Target, 1,4-dihydroxy-2-naphthoyl-CoA hydrolase from Synechocystis: MGTFTYERQVYLADTDGAGVVYFNQFLQMCHEAYESWLSSEHLSLQNIISVGDFALPLVHASIDFFAPAHCGDRLLVNLTITQASAHRFCCDYEISQAESAQLLARAQTHHVCIALPERKKAPLPQPWQTAICDLDHP

Starting antibody Fv, numbered sequentially within VH and VL: VH: QVQLVQSGAEVKKPGSSVKVSCKASGYTFTNSNLHWVRQAPGQGLEWIGVIFLRLDTAAYNQKFKGRATITADKSTSTAYMELSSLRSEDTAVYYCARDYERSRDPGDRRTVWGQGTLVTVSS VL: QIQLTQSPSSLSASVGDRVTITCSASSSVFYIYWYQQKPGKAPKAWIYKTSKLESGVPSRFSGSGSGTDYTLTISSLQPEDFATYYCQQGQPVNVTFGGGTKVEIK

The predicted pose of the binder on its target:
Amino acid sequence: MGTFTYERQVYLADTDGAGVVYFNQFLQMCHEAYESWLSSEHLSLQNIISVGDFALPLVHASIDFFAPAHCGDRLLVNLTITQASAHRFCCDYEISQAESAQLLARAQTHHVCIALPERKKAPLPQPWQTAICDLDHP
Amino acid sequence: QVQLVQSGAEVKKPGSSVKVSCKASGYTFTNSNLHWVRQAPGQGLEWIGVIFLRLDTAAYNQKFKGRATITADKSTSTAYMELSSLRSEDTAVYYCARDYERSRDPGDRRTVWGQGTLVTVSS
Amino acid sequence: QIQLTQSPSSLSASVGDRVTITCSASSSVFYIYWYQQKPGKAPKAWIYKTSKLESGVPSRFSGSGSGTDYTLTISSLQPEDFATYYCQQGQPVNVTFGGGTKVEIK
């Protein structure tokens, strides 16, 4: 059972006027964890965009909030990926306080692989399937 | 073969500390997280905490915060759990368990448990 | 912390019976993991991500569920299935375990 962990300190810019992380910033932190995982697998969204032969559009996102985070907190963003089909995968995120392990938020995103320019469903390229397999516990 | 080999049983007096070791082999040590879980006699499983070896960071069950310390020595592929201010209710078998974060190693993808270390706290 | 309530706490059944163990979470979770533990032994990973069998687990075992309600099912109980089964949520932090279900063979 594979989980990728991204450590993230909360900065003042992440917070609103009440001193708590605004809800959209939790989603941004999830995306940062996703990109950090890609980097650790030597994959690059920039390369995908510049080559332009496939895309991974997000087709669903959800988030639940349980507790606030404040400027100066250290957070752990835990990413788990499940491959749902040859062309689809789901990212599950848990955001917790590093010190207390208190759960702050849970998020889920669904991604679909399409071939470009025709925008037709396509299997994930092999480097992506290998990376997802490491987290999906084949 | 992925293995977790723990240190031997210990008998301790109340108020003292214990440090249990867990030596890992058969995989790249820093590609995984190492958990500590205990089981009191006739009881269920209780999570103590985890060390993220890639991040050199530990997280703890709130119940044990302030008493438990989880560390690792990457040069010997060994993790440690120290529990201080021992009480009789800390009598349990203490397990380390590997949970991989990411792995390229053959046979390395499943959760593996150590054999357990009995810690007895008695006056 | 998310509490996991397993039911029943123990059961006794005959070889060949269908056995169902439930695990209810106090709030919604993404996945449940199942462990088998025999007396005097460390737990063994059994089912991961709710429904996926670990290597070497017999096909008579299955897992299902979503949200707060999860099950482990043994389609035809065998003598070697005598054990205590634990559910777990949270990974790698906020880990909690159910209280266990002891399965005894008549």
């Amino acid at each position: 059972m594979g989980t990728f962990t991204y450590e993230r300190q909360v900065y003042l810019a992440d917070t609103d006027g009440a001193g708590v992380v605004y809800f959209n910033q939790f989603l941004q932190m999830c995306h940062e964890a996703y990109e950090s995982w890609l980097s650790s697998e030597h994959l690059s969204l920039q390369n995908i965009i510049s080559v332009g032969d496939f895309a991974l559009p997000l087709v669903h996102a959800s988030i639940d909030f349980f507790a606030p985070a404040h400027c100066g907190d250290r957070l752990l963003v835990n990413l788990t990926i499940t491959q749902a089909s040859a062309h689809r995968f789901c990212c599950d995120y848990e955001i917790s306080q590093a010190e207390s392990a208190q759960l702050l938020a849970r998020a889920q995103t669904h991604h679909v692989c399409i071939a470009l320019p025709e925008r037709k469903k396509a299997p994930l390229p092999q480097p992506w399937q290998t990376a997802i397999c490491d987290l999906d516990h084949p | 073969q992925v293995q977790l080999v723990q240190s031997g049983a210990e008998v301790k007096k109340p108020g003292s500390s214990v440090k249990v070791s867990c030596k890992a082999s058969g995989y790249t040590f820093t590609n995984s997280n190492l958990h500590w879980v205990r089981q009191a006699p006739g009881q269920g499983l209780e999570w103590i905490g985890v060390i993220f070896l890639r991040l050199d960071t530990a997280a703890y069950n709130q119940k044990f915060k302030g008493r438990a310390t989880i560390t690792a020595d990457k040069s010997t592929s060994t993790a440690y759990m120290e529990l201080s201010s021992l009480r009789s209710e800390d009598t349990a078998v203490y397990y380390c368990a590997r949970d991989y974060e990411r792995s390229r190693d053959p046979g390395d993808r499943r959760t593996v448990w150590g054999q357990g270390t009995l810690v007895t706290v008695s006056s | 912390q998310i509490q996991l309530t397993q039911s029943p706490s123990s059961l006794s059944a005959s070889v060949g019976d269908r056995v169902t163990i439930t695990c209810s979470a106090s709030s919604s979770v993404f996945y449940i993991y199942w462990y088998q533990q025999k007396p005097g032994k460390a737990p063994k990973a059994w089912i991961y991500k709710t429904s996926k069998l670990e290597s070497g687990v017999p096909s008579r075992f299955s897992g299902s569920g979503s949200g707060t309600d999860y099950t482990l099912t043994i389609s035809s109980l065998q003598p070697e299935d005598f054990a205590t089964y634990y559910c777990q949520q949270g990974q790698p932090v906020n880990v909690t375990f159910g209280g266990g279900t002891k399965v005894e063979i008549k």

All structures and outcomes were computed rather than measured, each effect coming from a comparison of predicted interfaces.

## Candidate 1

VH Arg54Ile/Arg109His with VL Lys49Val was a far poorer predicted binder than the starting design, which remained the incumbent. VH Arg54 had hydrogen-bonded to the backbone of target Thr5, while VH Arg109 and VL Lys49 had formed salt bridges with target Asp134 and Asp136, respectively. The candidate could not be placed reliably. Losing positive charge beside this acidic stretch may have hurt, but no replacement was tested alone.

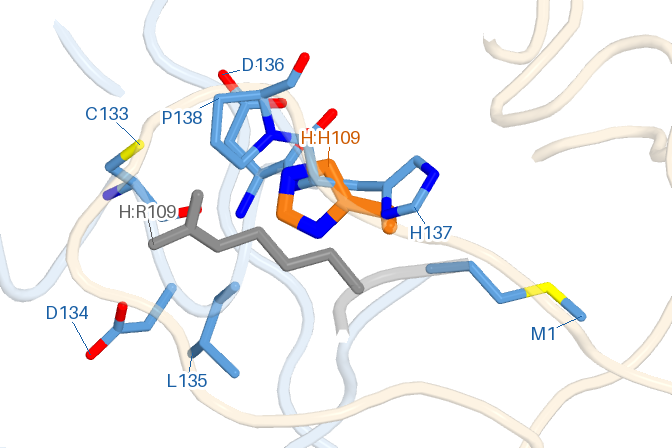
VH Arg109His overlaid on the earlier pose near target Met1, Asp134 and His137, with the old side chain gray, the new one orange and target residues blue. Only one of the repeated predictions is pictured each time, with dashes for its possible hydrogen bonds; the description keeps to bonds found in a majority of the models.

## Candidate 2

Computed binding went down sharply with VH Leu55Arg. The CDR-H2 leucine had rested against target Thr5, and with arginine no dependable binding mode emerged. This exposed strand probably suited a compact nonpolar neighbor better than a charged one.

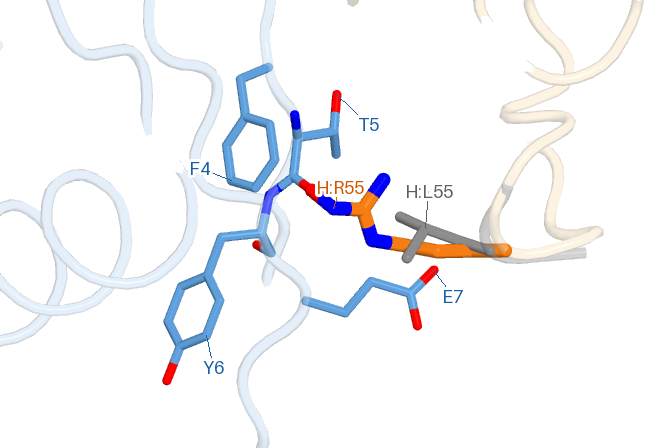
VH Leu55Arg beside target Phe4, Thr5, Tyr6 and Glu7.

## Candidate 3

VL Gln91Leu came out ahead in the prediction and became the incumbent. The CDR-L3 glutamine had touched target Met1; leucine kept that contact and also reached Thr3. A nonpolar side chain plausibly made a better partner for the methionine and the threonine's methyl group.

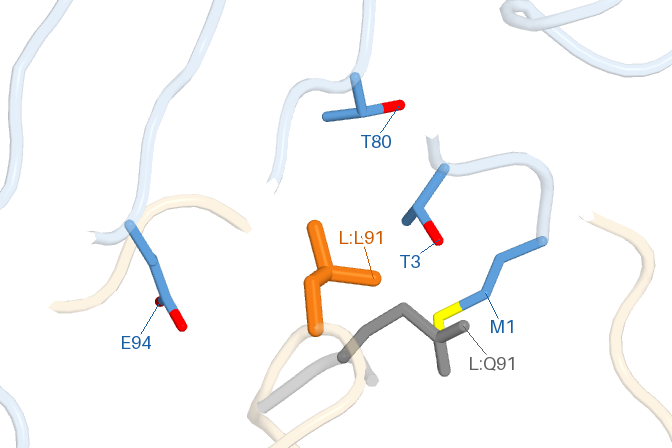
VL Gln91Leu among target Met1, Thr3, Thr80 and Glu94.

## Candidate 4

VH Arg54Asn/Arg104Tyr was predicted to diminish binding greatly. In the incumbent, VH Arg54 lay against target Phe4 and bonded to the Thr5 backbone, while VH Arg104 paired with target Glu41. Asparagine offered less reach and tyrosine no positive charge, but the modelled complex was too uncertain to show which mattered.

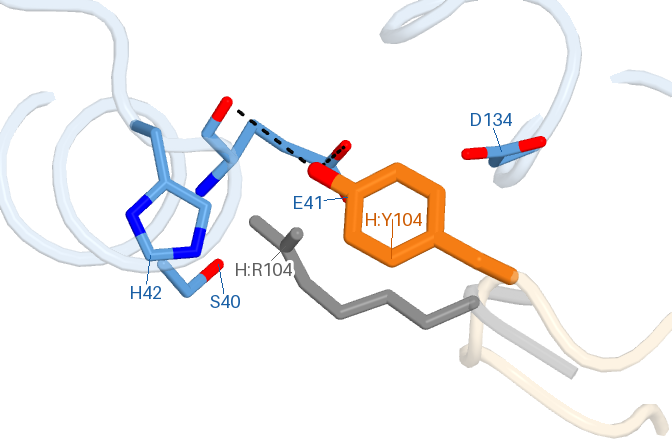
VH Arg104Tyr near target Ser40, Glu41, His42 and Asp134.

## Candidate 5

VH Thr57Ala/Arg104Gly with VL Gly90Phe fell far behind in the prediction. The VH replacements removed a hydroxyl that had bonded to target Arg74 and the charge that had paired with target Glu41. VL Gly90 had only grazed target Glu94, and a ring there may have crowded CDR-L3. No reliable structure was available to distinguish these explanations.

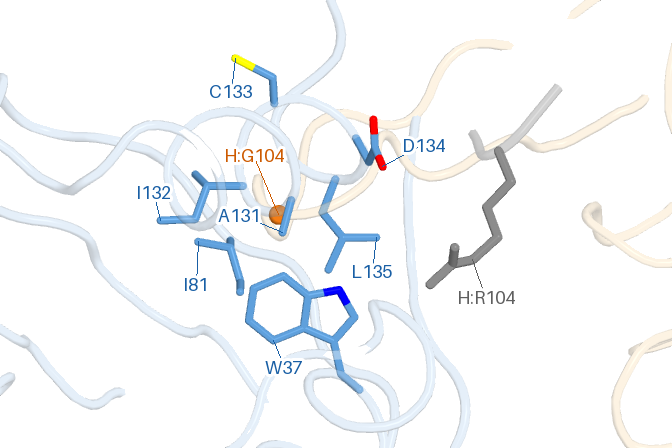
VH Arg104Gly overlaid on the earlier pose, with target Trp37, Ile81 and Ala131 through Leu135.

## Candidate 6

Computed binding dropped steeply for VH Arg54Val/Glu101Gln with VL Glu54His. VH Val54 had no lasting contact with the target, and VH Gln101 kept the hydrogen bond to the target Thr5 backbone but no longer lay against Phe4. VL His54 touched target Pro138 instead of bonding to His137. A looser hold on the target's N-terminal strand was one plausible cause.

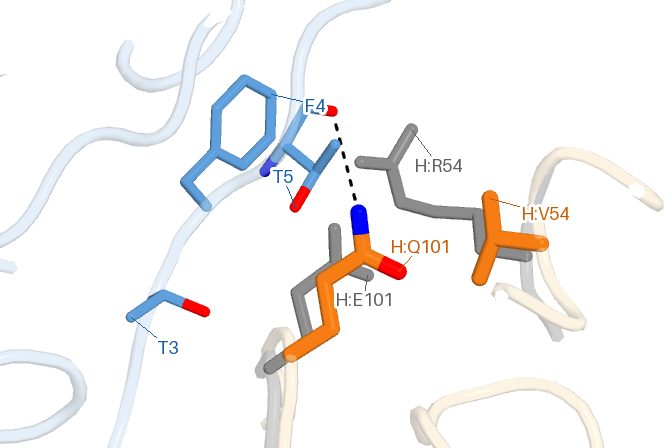
VH Arg54Val/Glu101Gln along target Thr3, Phe4 and Thr5.

## Candidate 7

Combining VH Arg54Leu with VL Tyr31Asn gave a much poorer predicted binder, with no trustworthy placement. VL Tyr31 had hydrogen-bonded to target Thr82 and Asp92, which the shorter asparagine might not have reached. Every candidate replacing VH Arg54 had fared badly, though always alongside other replacements, so the arginine's own importance remained uncertain.

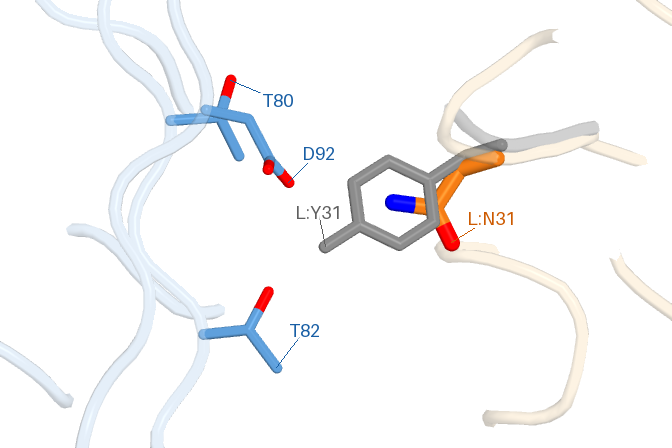
VL Tyr31Asn facing target Thr80, Thr82 and Asp92.

## Candidate 8

VL Phe30Thr/Pro92Lys was predicted to boost binding, and both replacements joined VL Leu91 in the incumbent. VL Phe30 had lain across target Asp92, Glu94, Arg106 and Ala107. Threonine stayed against Asp92 and hydrogen-bonded to Glu94 and Arg106, so a small polar group may have suited this charged patch better. VL Lys92 touched target Thr3 and Asn78, as proline had.

Elsewhere, VH Trp47 gained contact with target Ala101, while VL Asn94 lost its hydrogen bonds to target Ser96 and Ala101. Neither replacement could be credited alone.

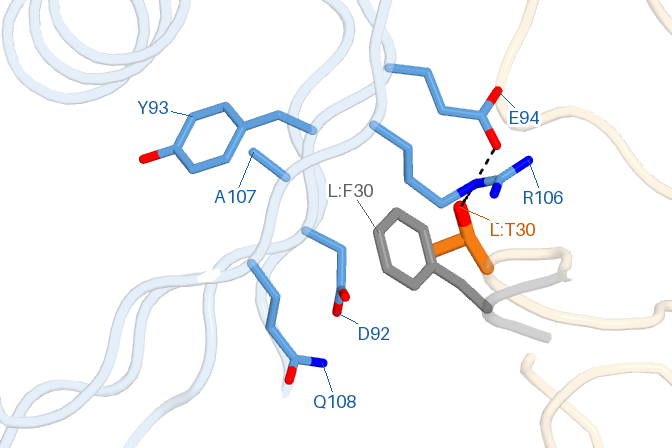
VL Phe30Thr over target Asp92, Glu94, Arg106 and Ala107.

## Candidate 9

VH Arg102Gly with VL Tyr31Arg came out far behind the new incumbent in the prediction. Glycine gave up VH Arg102's salt bridge to target Asp134 and its contact with Leu135, but made a backbone hydrogen bond with target Thr3. VL Arg31 paired with target Glu94 and abandoned the tyrosine's contacts with Thr80, Thr82 and Asp92. Neighboring VL Thr30 also lost contacts, suggesting that disruption of CDR-L1 contributed.

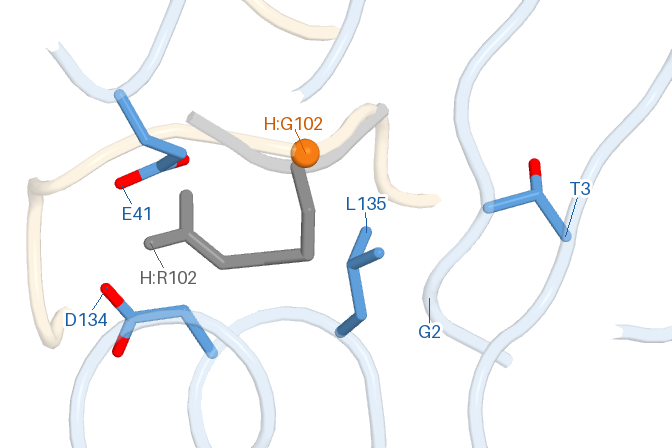
VH Arg102Gly near target Thr3, Glu41, Asp134 and Leu135.

## Candidate 10

With VL Lys92Tyr, computed binding went down by a wide margin. Tyrosine kept the contact with target Thr3 and bonded to the Met1 backbone, but left Asn78. Hydrogen bonds from VH Thr57 to target Arg74 and from VL Thr30 to target Glu94 also disappeared. The bulky ring may have shifted the interface at a cost that its new bond could not repay.

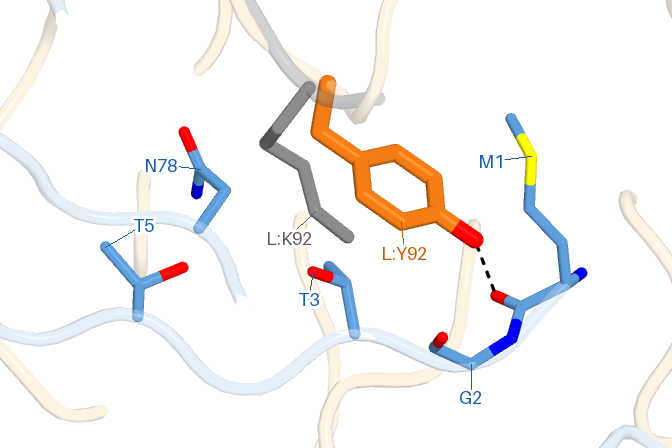
VL Lys92Tyr beside target Met1, Thr3 and Asn78.

## Candidate 11

VH Asp99Thr/Arg102Ala with VL Ser51Asn was a better predicted binder, and all three replacements passed into the incumbent. VH Ala102 lacked the arginine's salt bridge to target Asp134, but nestled against Phe4 and Leu135 and paired backbone to backbone with Thr3. Nearby, VH Tyr100 gained hydrogen bonds to target Thr3 and Asp134, and VH Glu101 to target Thr5.

VH Thr99 only brushed target Met1, where aspartate had made fuller contact, and VL position 51 had no stable target contact in either form. A small residue at VH 102 may have let CDR-H3 settle along the target strand. Its effect was not isolated, however, and glycine had made the same backbone bond in a candidate that fell behind.

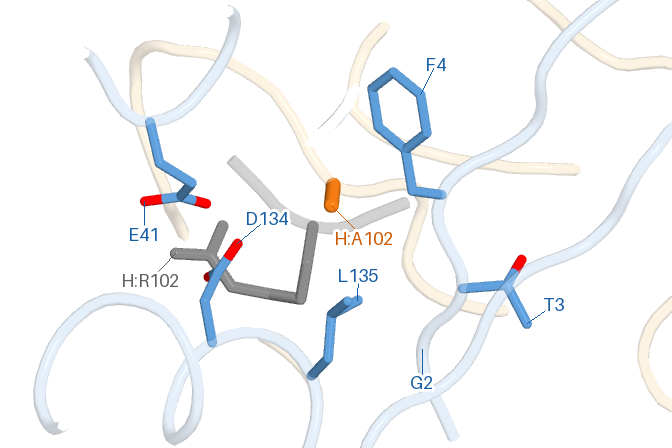
VH Arg102Ala among target Thr3, Phe4, Asp134 and Leu135.

## Candidate 12

A large fall in computed binding followed VH Thr111Leu. Threonine had hydrogen-bonded to the backbone of target Met1. The leucine candidate had no well-defined position on the target, possibly because the larger side chain lacked a hydroxyl or crowded the target's N-terminus.

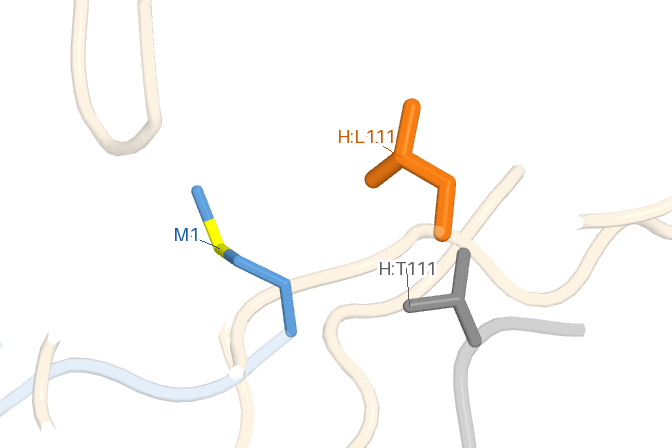
VH Thr111Leu overlaid on the earlier pose beside target Met1.

## Candidate 13

VL Tyr33Trp left predicted binding essentially unchanged, and the incumbent kept its tyrosine. Both rings rested on target Met1, although VL Asn94 lost contact with target Leu103 in the candidate. Either aromatic surface appeared adequate for the methionine.

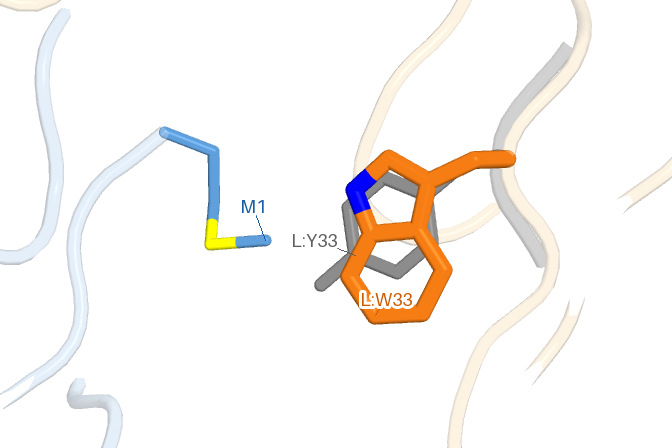
VL Tyr33Trp next to target Met1.

## Candidate 14

VL Gly90Lys/Leu91Ile/Lys92Arg was predicted to diminish binding severely. In the incumbent, VL Leu91 lay against target Asn78, Thr80 and Glu94, and VL Lys92 hydrogen-bonded to target Thr3. Adding a side chain at the glycine while reshaping its neighbors may have distorted CDR-L3, but the candidate's placement was too doubtful to confirm this.

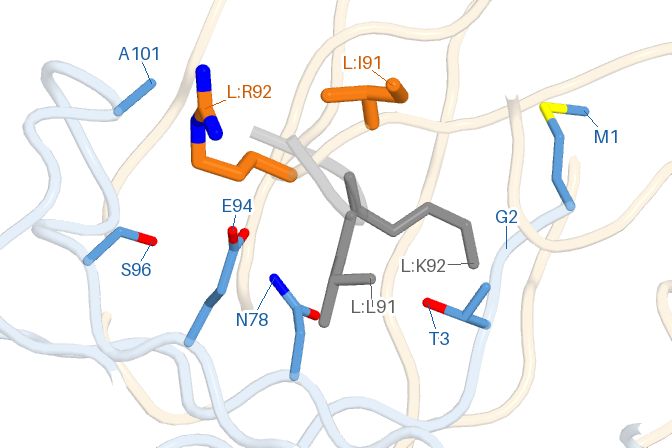
VL Leu91Ile/Lys92Arg near target Met1, Thr3, Asn78 and Glu94.

## Candidate 15

VH Ala102Tyr with VL Leu91Lys made a far poorer predicted binder, without a credible binding mode. Tyrosine may have been too large for the alanine's niche by target Phe4 and Leu135. Lysine put a charge where leucine had supplied nonpolar contact with target Asn78, Thr80 and Glu94. Either replacement could have been responsible.

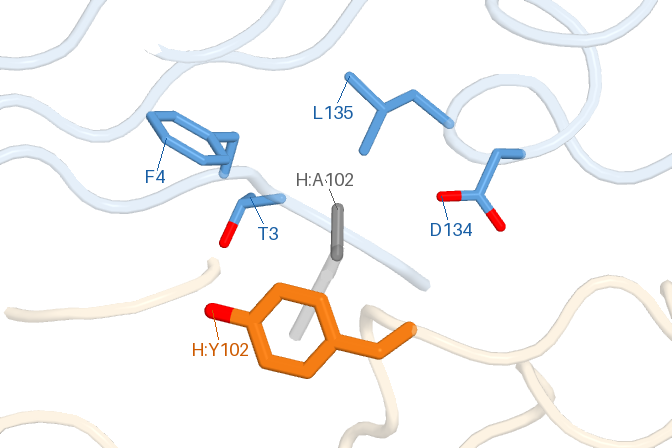
VH Ala102Tyr overlaid on the earlier pose, with target Thr3, Phe4, Asp134 and Leu135.

## Candidate 16

VH Leu55Glu came out far behind in the prediction. The antibody adopted a different pose, in which glutamate bonded to target Ser85, His87 and the Ala86 backbone instead of touching Thr5. Since both charges had now fared badly here, the leucine's nonpolar contact was probably what mattered.

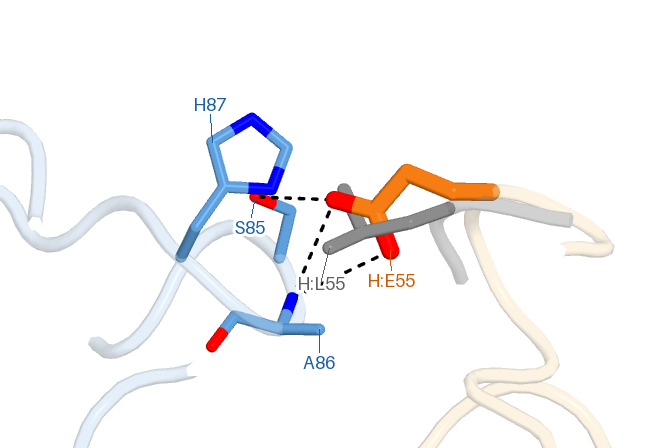
VH Leu55Glu near target Ser85, Ala86 and His87, with the old binder overlaid on the new pose.

## Candidate 17

Computed binding went down heavily for VH Glu101Leu with VL Thr30His. VH Glu101 had lain against target Phe4 and hydrogen-bonded to Thr5, while VL Thr30 had touched target Asp92. In the candidate's altered pose, leucine merely skimmed target Gln129 and histidine met target Leu43 and Pro127. Loss of the glutamate's bonds may have helped release the strand, although the replacements were not separated.

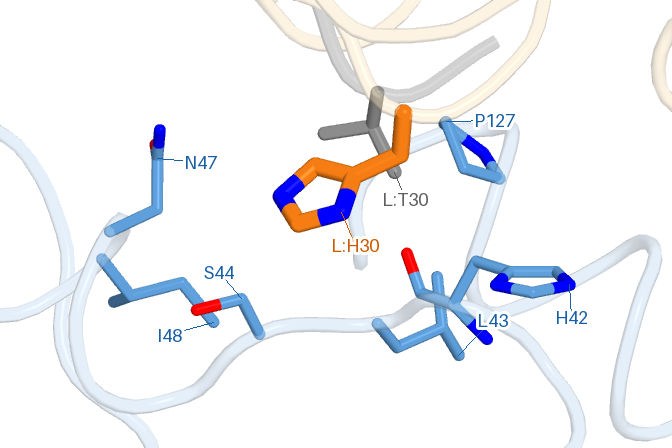
VL Thr30His near target Leu43 and Pro127, with the old binder overlaid on the new pose.

## What the predictions favored

Candidate 11 was the best overall, a far better predicted binder than the start, with a confidently modelled interface. It carried VH Asp99Thr/Arg102Ala and VL Phe30Thr/Ser51Asn/Gln91Leu/Pro92Lys.

Final sequence: VH: QVQLVQSGAEVKKPGSSVKVSCKASGYTFTNSNLHWVRQAPGQGLEWIGVIFLRLDTAAYNQKFKGRATITADKSTSTAYMELSSLRSEDTAVYYCARTYEASRDPGDRRTVWGQGTLVTVSS VL: QIQLTQSPSSLSASVGDRVTITCSASSSVTYIYWYQQKPGKAPKAWIYKTNKLESGVPSRFSGSGSGTDYTLTISSLQPEDFATYYCQQGLKVNVTFGGGTKVEIK

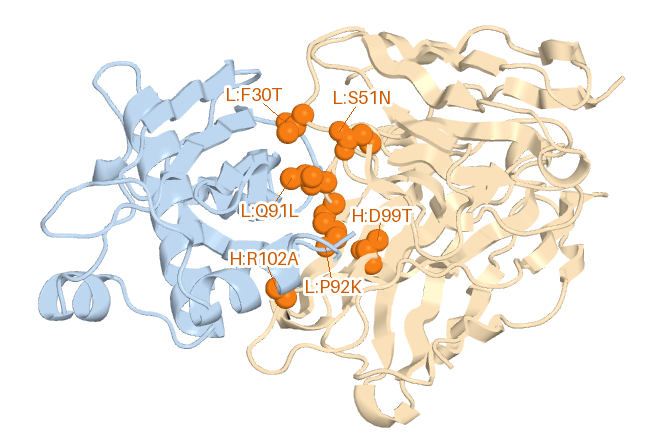
The final complex, with the target pale blue, the binder pale orange and side chains that differ from the start shown as orange spheres.

The predictions favored a close fit along the target's N-terminal residues, Met1 to Thr5. VH Tyr100 and a small VH Ala102 supplied backbone pairing, VH Arg54, Glu101 and Thr111 supplied further hydrogen bonds, and nonpolar VH Leu55 and an aromatic residue at VL 33 supplied packing.

On the target's neighboring strands, the preferred combination was leucine at VL 91, lysine at VL 92, a small polar residue at VL 30 and a hydrogen-bonding tyrosine at VL 31. Only the leucine's gain was shown in isolation. Around target Asp134 and Asp136, the best design retained positive charge at VH Arg109 and VL Lys49 and Lys52.

Single replacements argued against charge at VH 55, leucine at VH 111 and tyrosine at VL 92. With less certainty, combined replacements argued against bulk at VH 102 or VL 90, and against giving up VH Arg54, VH Glu101 or VL Tyr31.